Mutating a nanobody against a DUF4286 protein

The target is a DUF4286 domain-containing protein from Bacteroidota: MILYNVTVNVESGVLEDWLNWMKSHHIPEIMSTGCFEEYKILRLINEDPEAQGQTFAVQYYAKSMGLVNDYLQNHAPAIAQKHIQRYMNRCVSFRTVLEEI

The binder is a nanobody with this starting sequence: DVQLVESGGGLVQPGGSLRLSCAASGFTSGGPVRGWFRQAPGKEREFIGAIIGRINMIWYAYSEKGRFTISRDNSKNTLYLQMNSLRPEDTAVYYCAAGVWGSVLKSDWDYWGQGTLVTVSS

The two are predicted to dock like this:
């Protein structure tokens, strides 16, 4: 399995809206591409005391790197733009691709 | 208007150290994800590391073997790359990057600096 992992920091003022929108719209749209088998959303719980907002790992599991590349090349530009337009820099993220070993 | 300006490049002997700076302007508070890349002559731009400054969470390319350290000064809106034990293979143009999204891929970053040249030679 290939893990497409998004570490995202969410400002407190948009947190409730972000969680609702992720679960009801954004994650379903990503899953509907057919590139991923399942997803998880995890909250970072051992944060630096000075950390701002809340941090999550949103994880999408694919059968192959080819499926992740298909998502990134053919779907992500449009889907990611919706998230950017809704939250701007109130959410910032770093994306990693991992292999289960 | 977002601008990123790298500085601190130059000529250094093997085994030496340099600290690169990337001053940013035009971002609102909360800050973007920020990163460092480099491009050696004839090669693709490669990822060095990135930071989400709000939470001081840092990722490094595995190949750097702990020689490079990313830090930031929020009061100056400046990102740093401390490079130690420099080798001739580290000769490259070093770029900082920023965006609301980042990854090891150069194509995922919204903003880039002009680059600063680091030359490591005896």
């Amino acid at each position: 399995m290939i893990l497409y992992n998004v570490t995202v920091n969410v400002e407190s003022g948009v947190l409730e809206d972000w969680l609702n929108w992720m679960k009801s719209h954004h994650i379903p749209e990503i899953m509907s591409t057919g590139c991923f088998e399942e997803y998880k959303i995890l909250r970072l719980i051992n944060e630096d005391p000075e950390a701002q907002g809340q941090t999550f790992a949103v994880q999408y599991y694919a059968k192959s790197m080819g499926l992740v590349n298909d998502y990134l090349q053919n779907h992500a530009p449009a889907i990611a733009q919706k998230h950017i337009q809704r939250y701007m820099n109130r959410c910032v993220s770093f994306r990693t691709v991992l292999e289960e070993i | 208007d977002v601008q990123l300006v790298e500085s601190g490049g130059g000529l250094v002997q093997p085994g030496g150290s340099l600290r690169l700076s990337c001053a940013a302007s035009g971002f609102t508070s909360g800050g973007p994800v920020r990163g460092w890349f480099r491009q050696a002559p004839g090669k693709e731009r490669e990822f060095i590391g990135a930071i989400i400054g709000r939470i001081n969470m840092i990722w490094y390319a595995y190949s750097e073997k702990g020689r490079f350290t990313i830090s930031r000064d929020n009061s100056k809106n400046t990102l740093y790359l401390q490079m130690n034990s420099l080798r001739p293979e580290d000769t490259a143009v070093y770029y900082c990057a920023a965006g609301v999204w980042g990854s090891v891929l150069k194509s995922d970053w919204d903003y880039w600096g002009q680059g600063t040249l680091v030359t490591v030679s005896s």

The site centres on the target's strand from Val92 to Val97, flanked by strand residues Thr7, Asn9 and Thr55, helix residues Ala80 and Ile84, and loop residue Asn89. All three binder loops, CDR1, CDR2 and CDR3, reach it. Numbering runs sequentially along each chain, with no antibody scheme, and mutations are always in the binder. Every structure and verdict here comes from computation, and none from a lab measurement. The starting design is our first running best.

Is Gly102→Glu beneficial, detrimental or neutral? Strongly detrimental, the prediction says. This CDR3 glycine makes backbone-to-backbone hydrogen bonds with the target's Ser93 and Arg95, and with glutamate the binder cannot be placed reliably. Backbones paired so closely probably leave little room for a side chain.

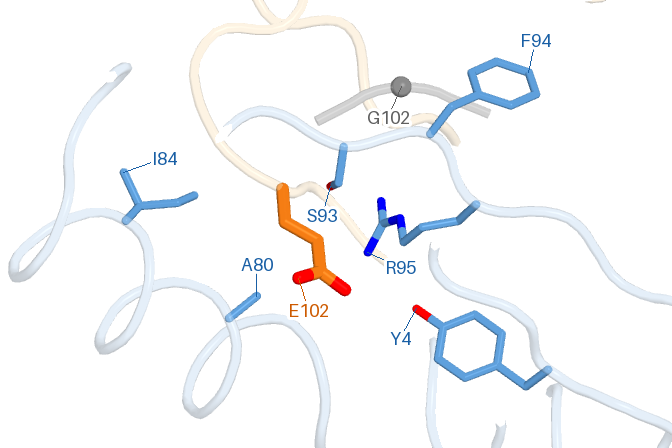
Gly102→Glu laid onto the earlier pose, with the old residue gray, the new one orange and target residues, including Ser93, Phe94 and Arg95, blue. Dashes in these pictures mark polar contacts in a single prediction; a bond that most other predictions lack is treated as absent in the text.

Is binding lower or higher after Ile55→Tyr? It is predicted to be much lower. In CDR2, Ile55 rests against the target's Ala51 and Thr55. The variant has no dependable bound structure, but a long aromatic side chain may be too much for a spot that suits compact isoleucine.

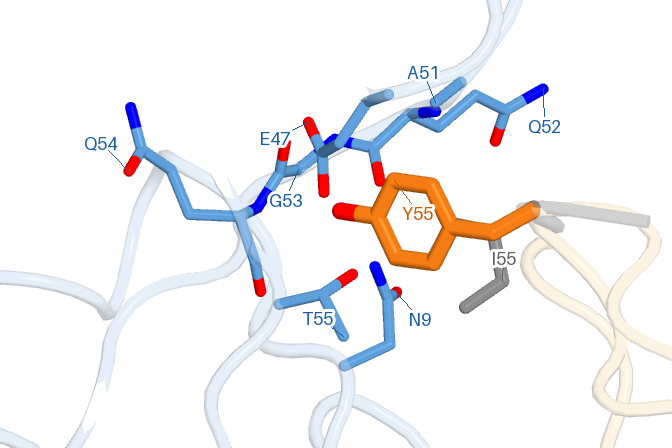
Ile55→Tyr laid onto the earlier pose, near target Asn9, Ala51 and Thr55.

Which binds more strongly, Ile52→Val/Ser103→Asn or the running best? The running best, by a wide computed margin. The binder's Ile52 in CDR2 lies against target Ser93, and its Ser103 in CDR3 against target Arg95. Shrinking one and enlarging the other leaves the binding mode uncertain, and either could be responsible.

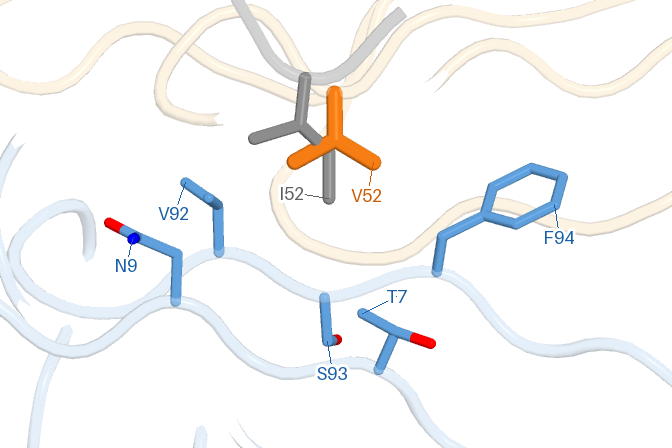
Ile52→Val beside target Val92, Ser93 and Phe94.

Does Pro32→Glu/Gly102→Tyr weaken or strengthen the grip? It greatly weakens the modelled grip, and no trustworthy placement emerges. Pro32 in CDR1 only grazes target Val92, whereas Gly102 pairs with the target's strand. The result fits the idea that position 102 lacks room, though losing the proline may also contribute.

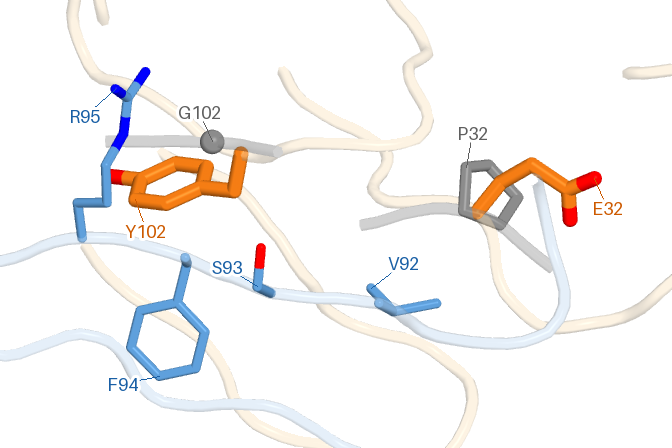
Pro32→Glu/Gly102→Tyr with the target strand from Val92 to Arg95.

Would Thr28→Ser strengthen the grip? No, predicted binding stays roughly where it was, so threonine stays. Both versions of this CDR1 residue carry a hydroxyl and hydrogen-bond to target Asn89, suggesting that threonine's extra methyl adds little.

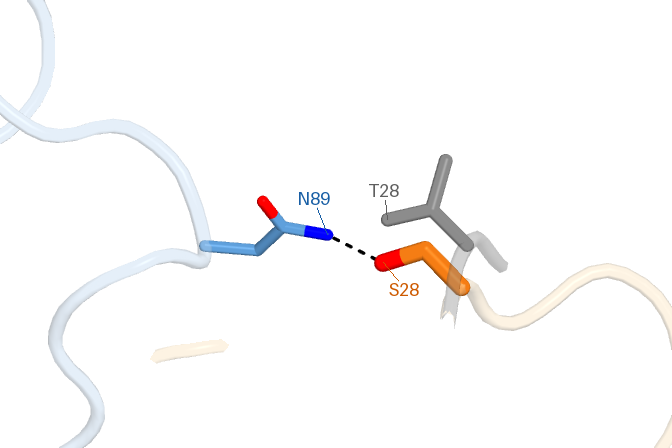
Thr28→Ser next to target Asn89.

What's the likely effect of Gly31→Leu? A large loss in predicted binding, with no convincing bound arrangement. Gly31 in CDR1 only brushes target Val92, so its contacts don't explain the drop. The loop may need glycine's small size or backbone freedom.

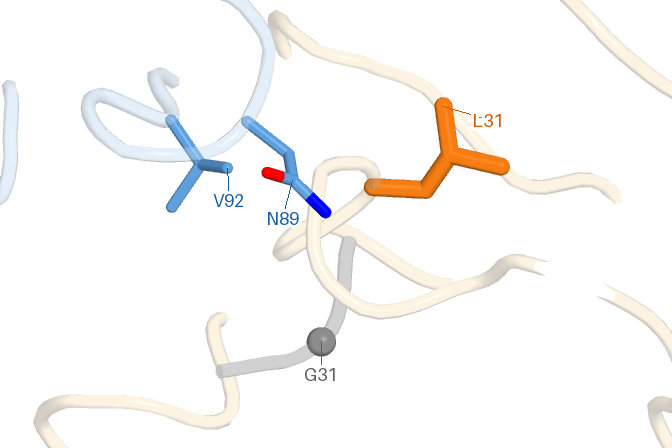
Gly31→Leu laid onto the earlier pose, near target Asn89 and Val92.

Does Arg54→Met/Trp59→Tyr count as beneficial, detrimental or neutral? It is computed to be very detrimental. In CDR2, Arg54 lies against the target's Asn9 and Val92, forms a salt bridge with its Glu11, and hydrogen-bonds to its Asn9 and the backbones of its Gln52, Asn89 and Arg90. The binder's Trp59 covers target Thr7 and Phe94. Methionine lacks arginine's charged, hydrogen-bonding tip and tyrosine offers a smaller ring system, but the variant's position is unresolved and the two effects can't be separated.

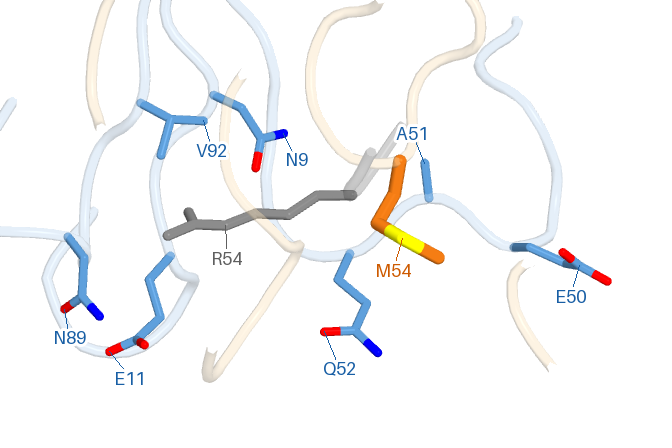
Arg54→Met among target Asn9, Glu11, Gln52, Asn89 and Val92.

After Arg54→Val/Trp101→Tyr, is binding lower or higher? Lower, according to the prediction, and without a settled binding mode. Valine is too short and nonpolar to replace arginine's side-chain bonds. The other mutation shrinks a CDR3 residue that touches the target's Ala80, His83, Ile84 and Arg95, so neither can be singled out.

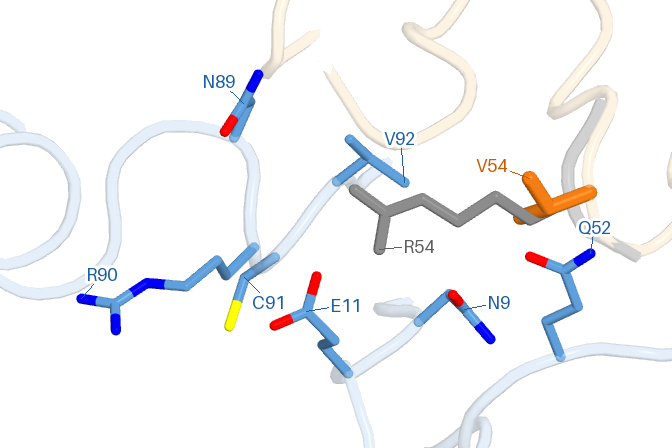
Arg54→Val with target Asn9, Glu11, Asn89 and Arg90.

How does Ile55→Arg rank against the running best? The running best is expected to bind far more strongly. A long, charged side chain replaces the contact with target Ala51 and Thr55, and the complex becomes uncertain. Together with the tyrosine result, this suggests a preference for modest, nonpolar bulk.

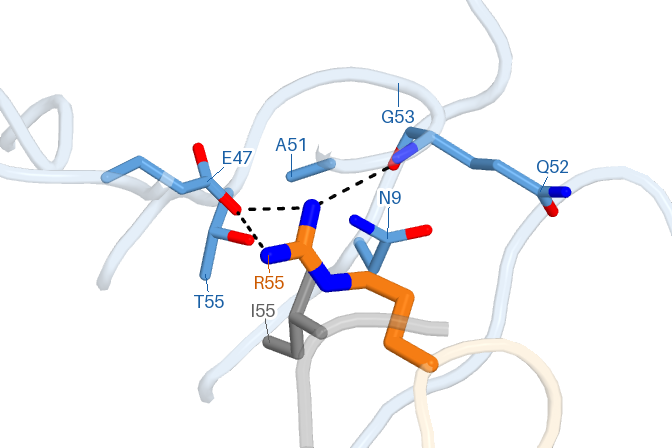
Ile55→Arg near target Glu47, Ala51 and Thr55.

Does Arg54→Tyr on its own weaken or strengthen the grip? It sharply weakens the predicted grip, leaving no reliable fit. This design isolates position 54. A rigid, neutral ring probably cannot reproduce arginine's polar network around the target's Asn9 and Asn89.

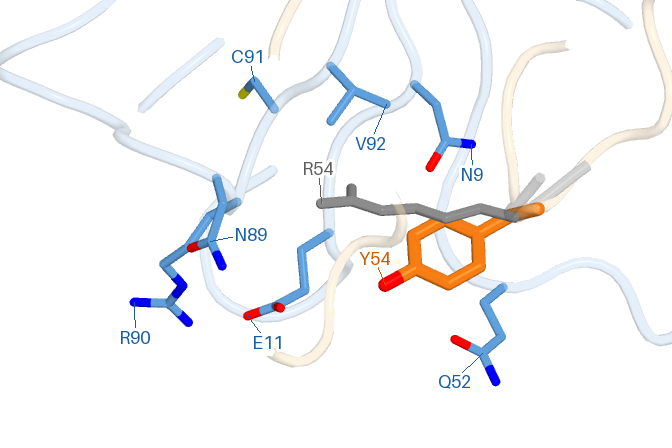
Arg54→Tyr amid target Asn9, Glu11, Asn89 and Val92.

Would Asp108→Arg tighten the binder's hold? No, it weakens the modelled hold, and the binder's placement becomes doubtful. Asp108 in CDR3 forms a salt bridge with target Arg95, so reversing its charge presumably turns attraction into repulsion.

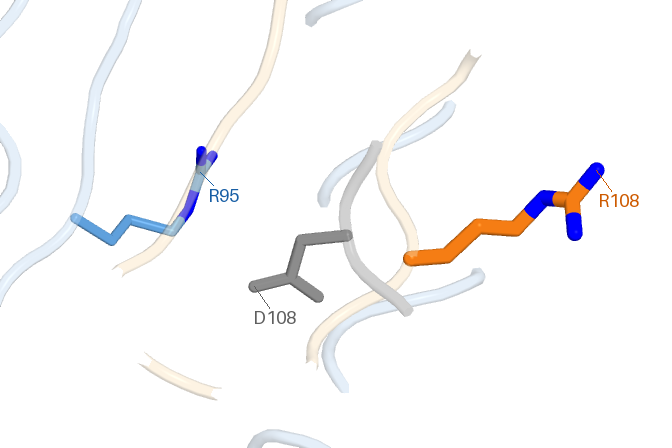
Asp108→Arg with target Arg95.

What is Val104→Trp likely to do? It brings a gain in predicted binding. In CDR3, valine scarcely reaches the target's Phe94 and Arg95, while tryptophan settles against the target's Leu72, Arg95, Thr96 and Val97. Its broad rings seem to bury a partly hydrophobic surface that valine leaves open. This design replaces the start as the running best.

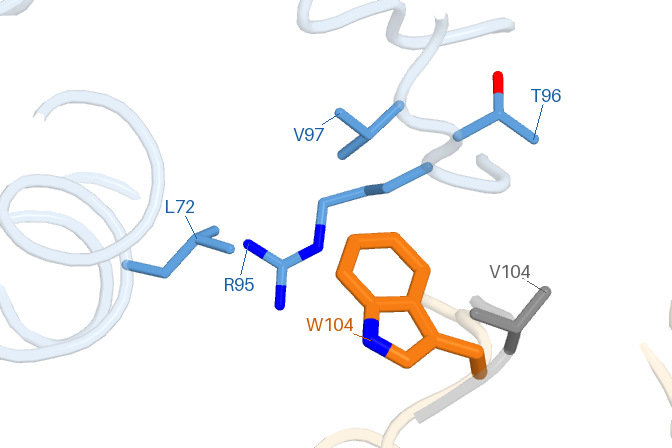
Val104→Trp with target Leu72, Arg95, Thr96 and Val97.

Is Trp104→Ser helpful, harmful or neutral? Harmful, in the prediction. Serine gives up the patch from target Leu72 to Val97 that tryptophan covers and only skims target Phe94. The binder's Arg54 gains a hydrogen bond to the backbone of target Asn9, apparently too little to compensate. Trp104 stays.

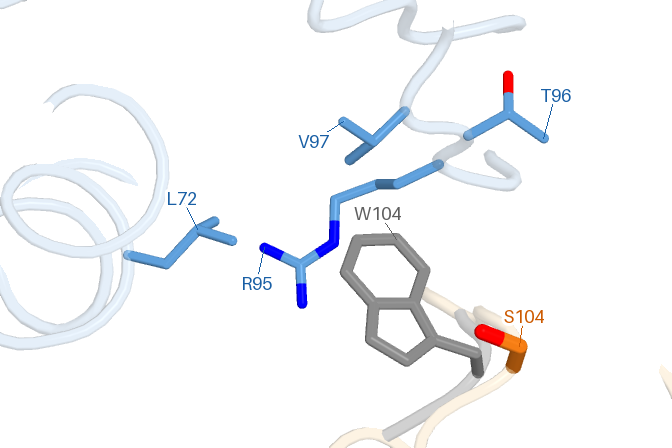
Trp104→Ser beside target Leu72, Arg95, Thr96 and Val97.

Does binding go down or up with Arg34→Met/Gly53→Leu? Computed binding goes up. Neither position 34 in CDR1 nor 53 in CDR2 keeps steady contact with the target, before or after. Elsewhere, binder Ile52 picks up target Phe94, and binder Arg54 loses its backbone bond to target Gln52. The contacts offer no clear explanation, though the loops may be reshaped. Both mutations join Trp104 in the running best, with their separate contributions unknown.

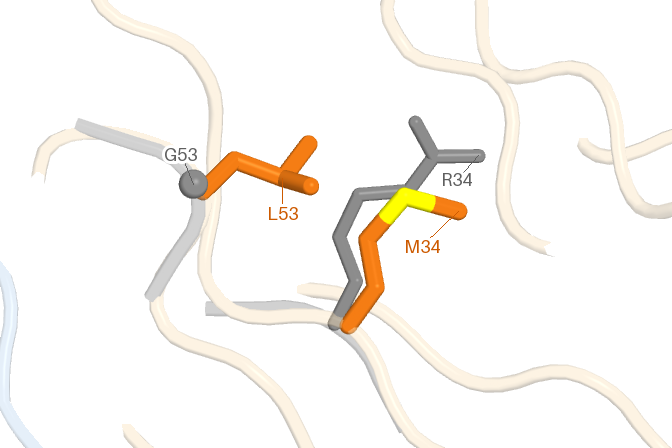
Arg34→Met/Gly53→Leu, with no target residue close enough to draw.

Which is stronger, Thr28→Asn or the running best? Neither, as they look equivalent in the prediction. Asparagine loses the hydrogen bond to target Asn89 and keeps only a glancing contact, so that bond seems to matter little. Thr28 remains.

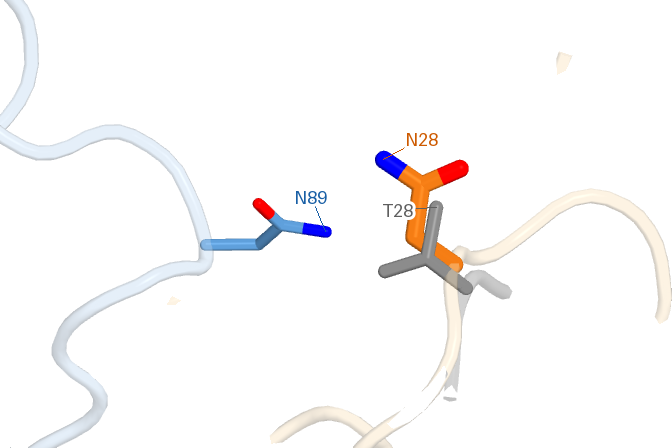
Thr28→Asn next to target Asn89.

Does Trp101→Gln loosen or tighten the grip? It tightens the predicted grip. In the running best, Trp101 touches the target's Val6, Ala80, Ser93 and Arg95. Glutamine instead leans on target Ile84, and binder Asp108 now nestles against target Arg95. A slimmer, more flexible side chain may let CDR3 sit more comfortably between helix and strand. Gln101 is carried forward.

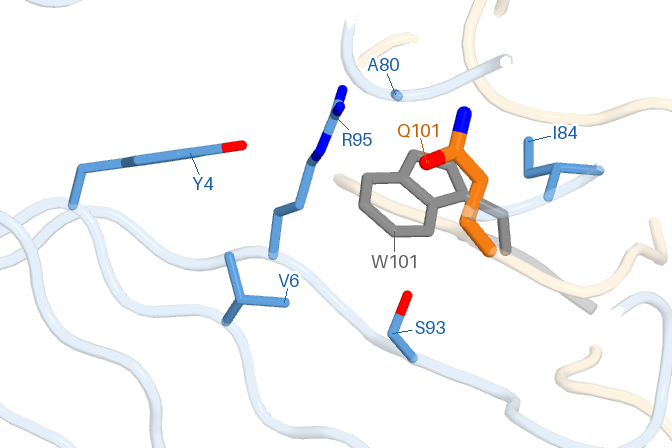
Trp101→Gln among target Val6, Ala80, Ile84, Ser93 and Arg95.

Would Val33→Leu/Ile52→His strengthen binding? No, modelled binding weakens. In CDR1, Val33 lightly touches the target's Val92, Ser93 and Phe94, while leucine presses on that Phe94. His52 trades isoleucine's contacts with target Ser93 and Phe94 for target Asn9 and Val92, hydrogen-bonding to the latter's backbone. Binder Arg54 regains a salt bridge to target Glu11, absent in the running best, but loses its hydrogen bond to target Asn9. Histidine may be crowding the arginine, though either mutation could cause the loss. Neither is kept.

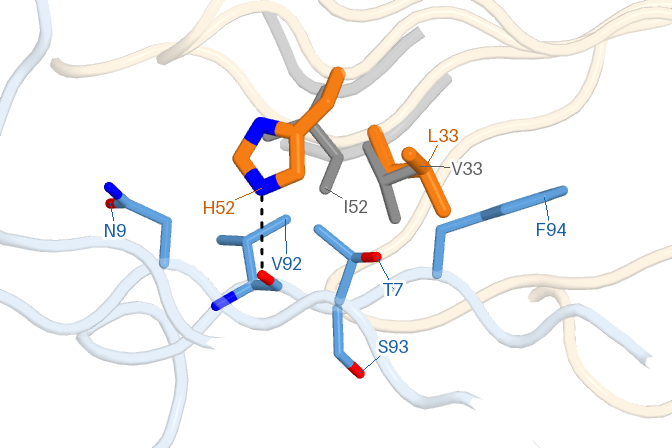
Val33→Leu/Ile52→His with target Asn9, Val92, Ser93 and Phe94.

What should we expect from Val33→Asp? A large predicted loss in binding. Aspartate makes the same faint contacts as valine, but binder Ile52 loses its packing against target Ser93, as does binder Asp108 against target Arg95. A charge beside the target's hydrophobic Val92 and Phe94 may be costly to bury and may unsettle the neighbouring loops.

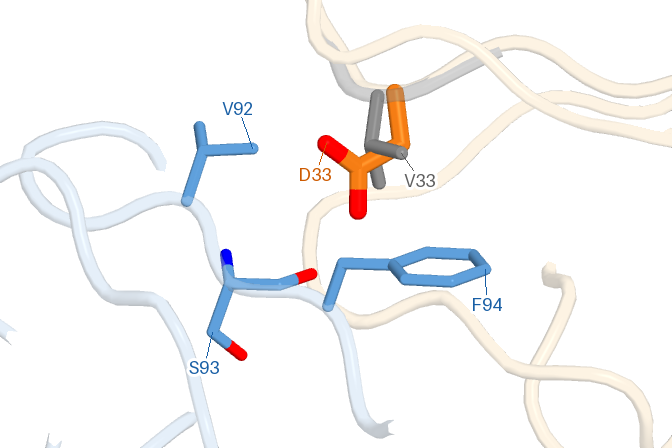
Val33→Asp near target Val92, Ser93 and Phe94.

The best design overall carries Arg34→Met/Gly53→Leu/Trp101→Gln/Val104→Trp. It has a confidently modelled interface and is predicted to bind far better than the start.

Its sequence is: DVQLVESGGGLVQPGGSLRLSCAASGFTSGGPVMGWFRQAPGKEREFIGAIILRINMIWYAYSEKGRFTISRDNSKNTLYLQMNSLRPEDTAVYYCAAGVQGSWLKSDWDYWGQGTLVTVSS

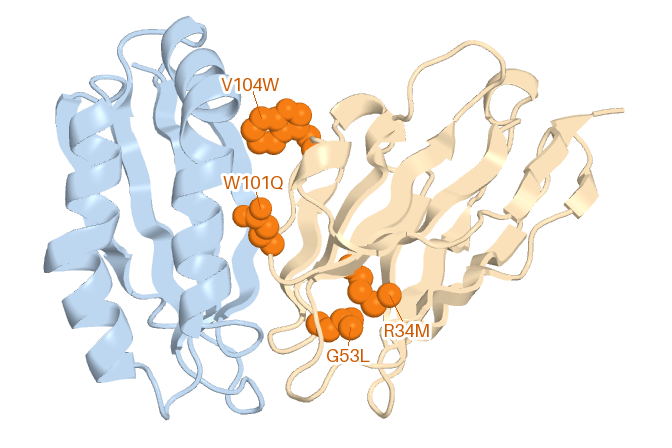
The whole final complex, with the target pale blue, the binder pale orange and side chains that differ from the start as orange spheres.

Against this target, the predictions favor a CDR3 that pairs its backbone with the target's Ser93 and Arg95, through Val100 and a glycine at 102. Around that pairing, they favor glutamine over tryptophan at binder position 101, a large aromatic at 104 to reach target Leu72 and Val97, and an acidic residue at 108 facing target Arg95.

In CDR2, they favor arginine at 54, bonding to target Asn9 and the backbone of target Asn89, and compact hydrophobic isoleucine at 55. The best design also surrounds target Phe94 with the binder's Phe47, Ala50, Ile52, Trp59 and Trp109, while its Met34 and Leu53 appear to help indirectly when introduced together. Position 28 tolerates the small polar residues tried. The things to avoid are bulk at glycines 31 and 102, large or charged side chains at 55, a small one at 104, positive charge at 108 and negative charge at 33.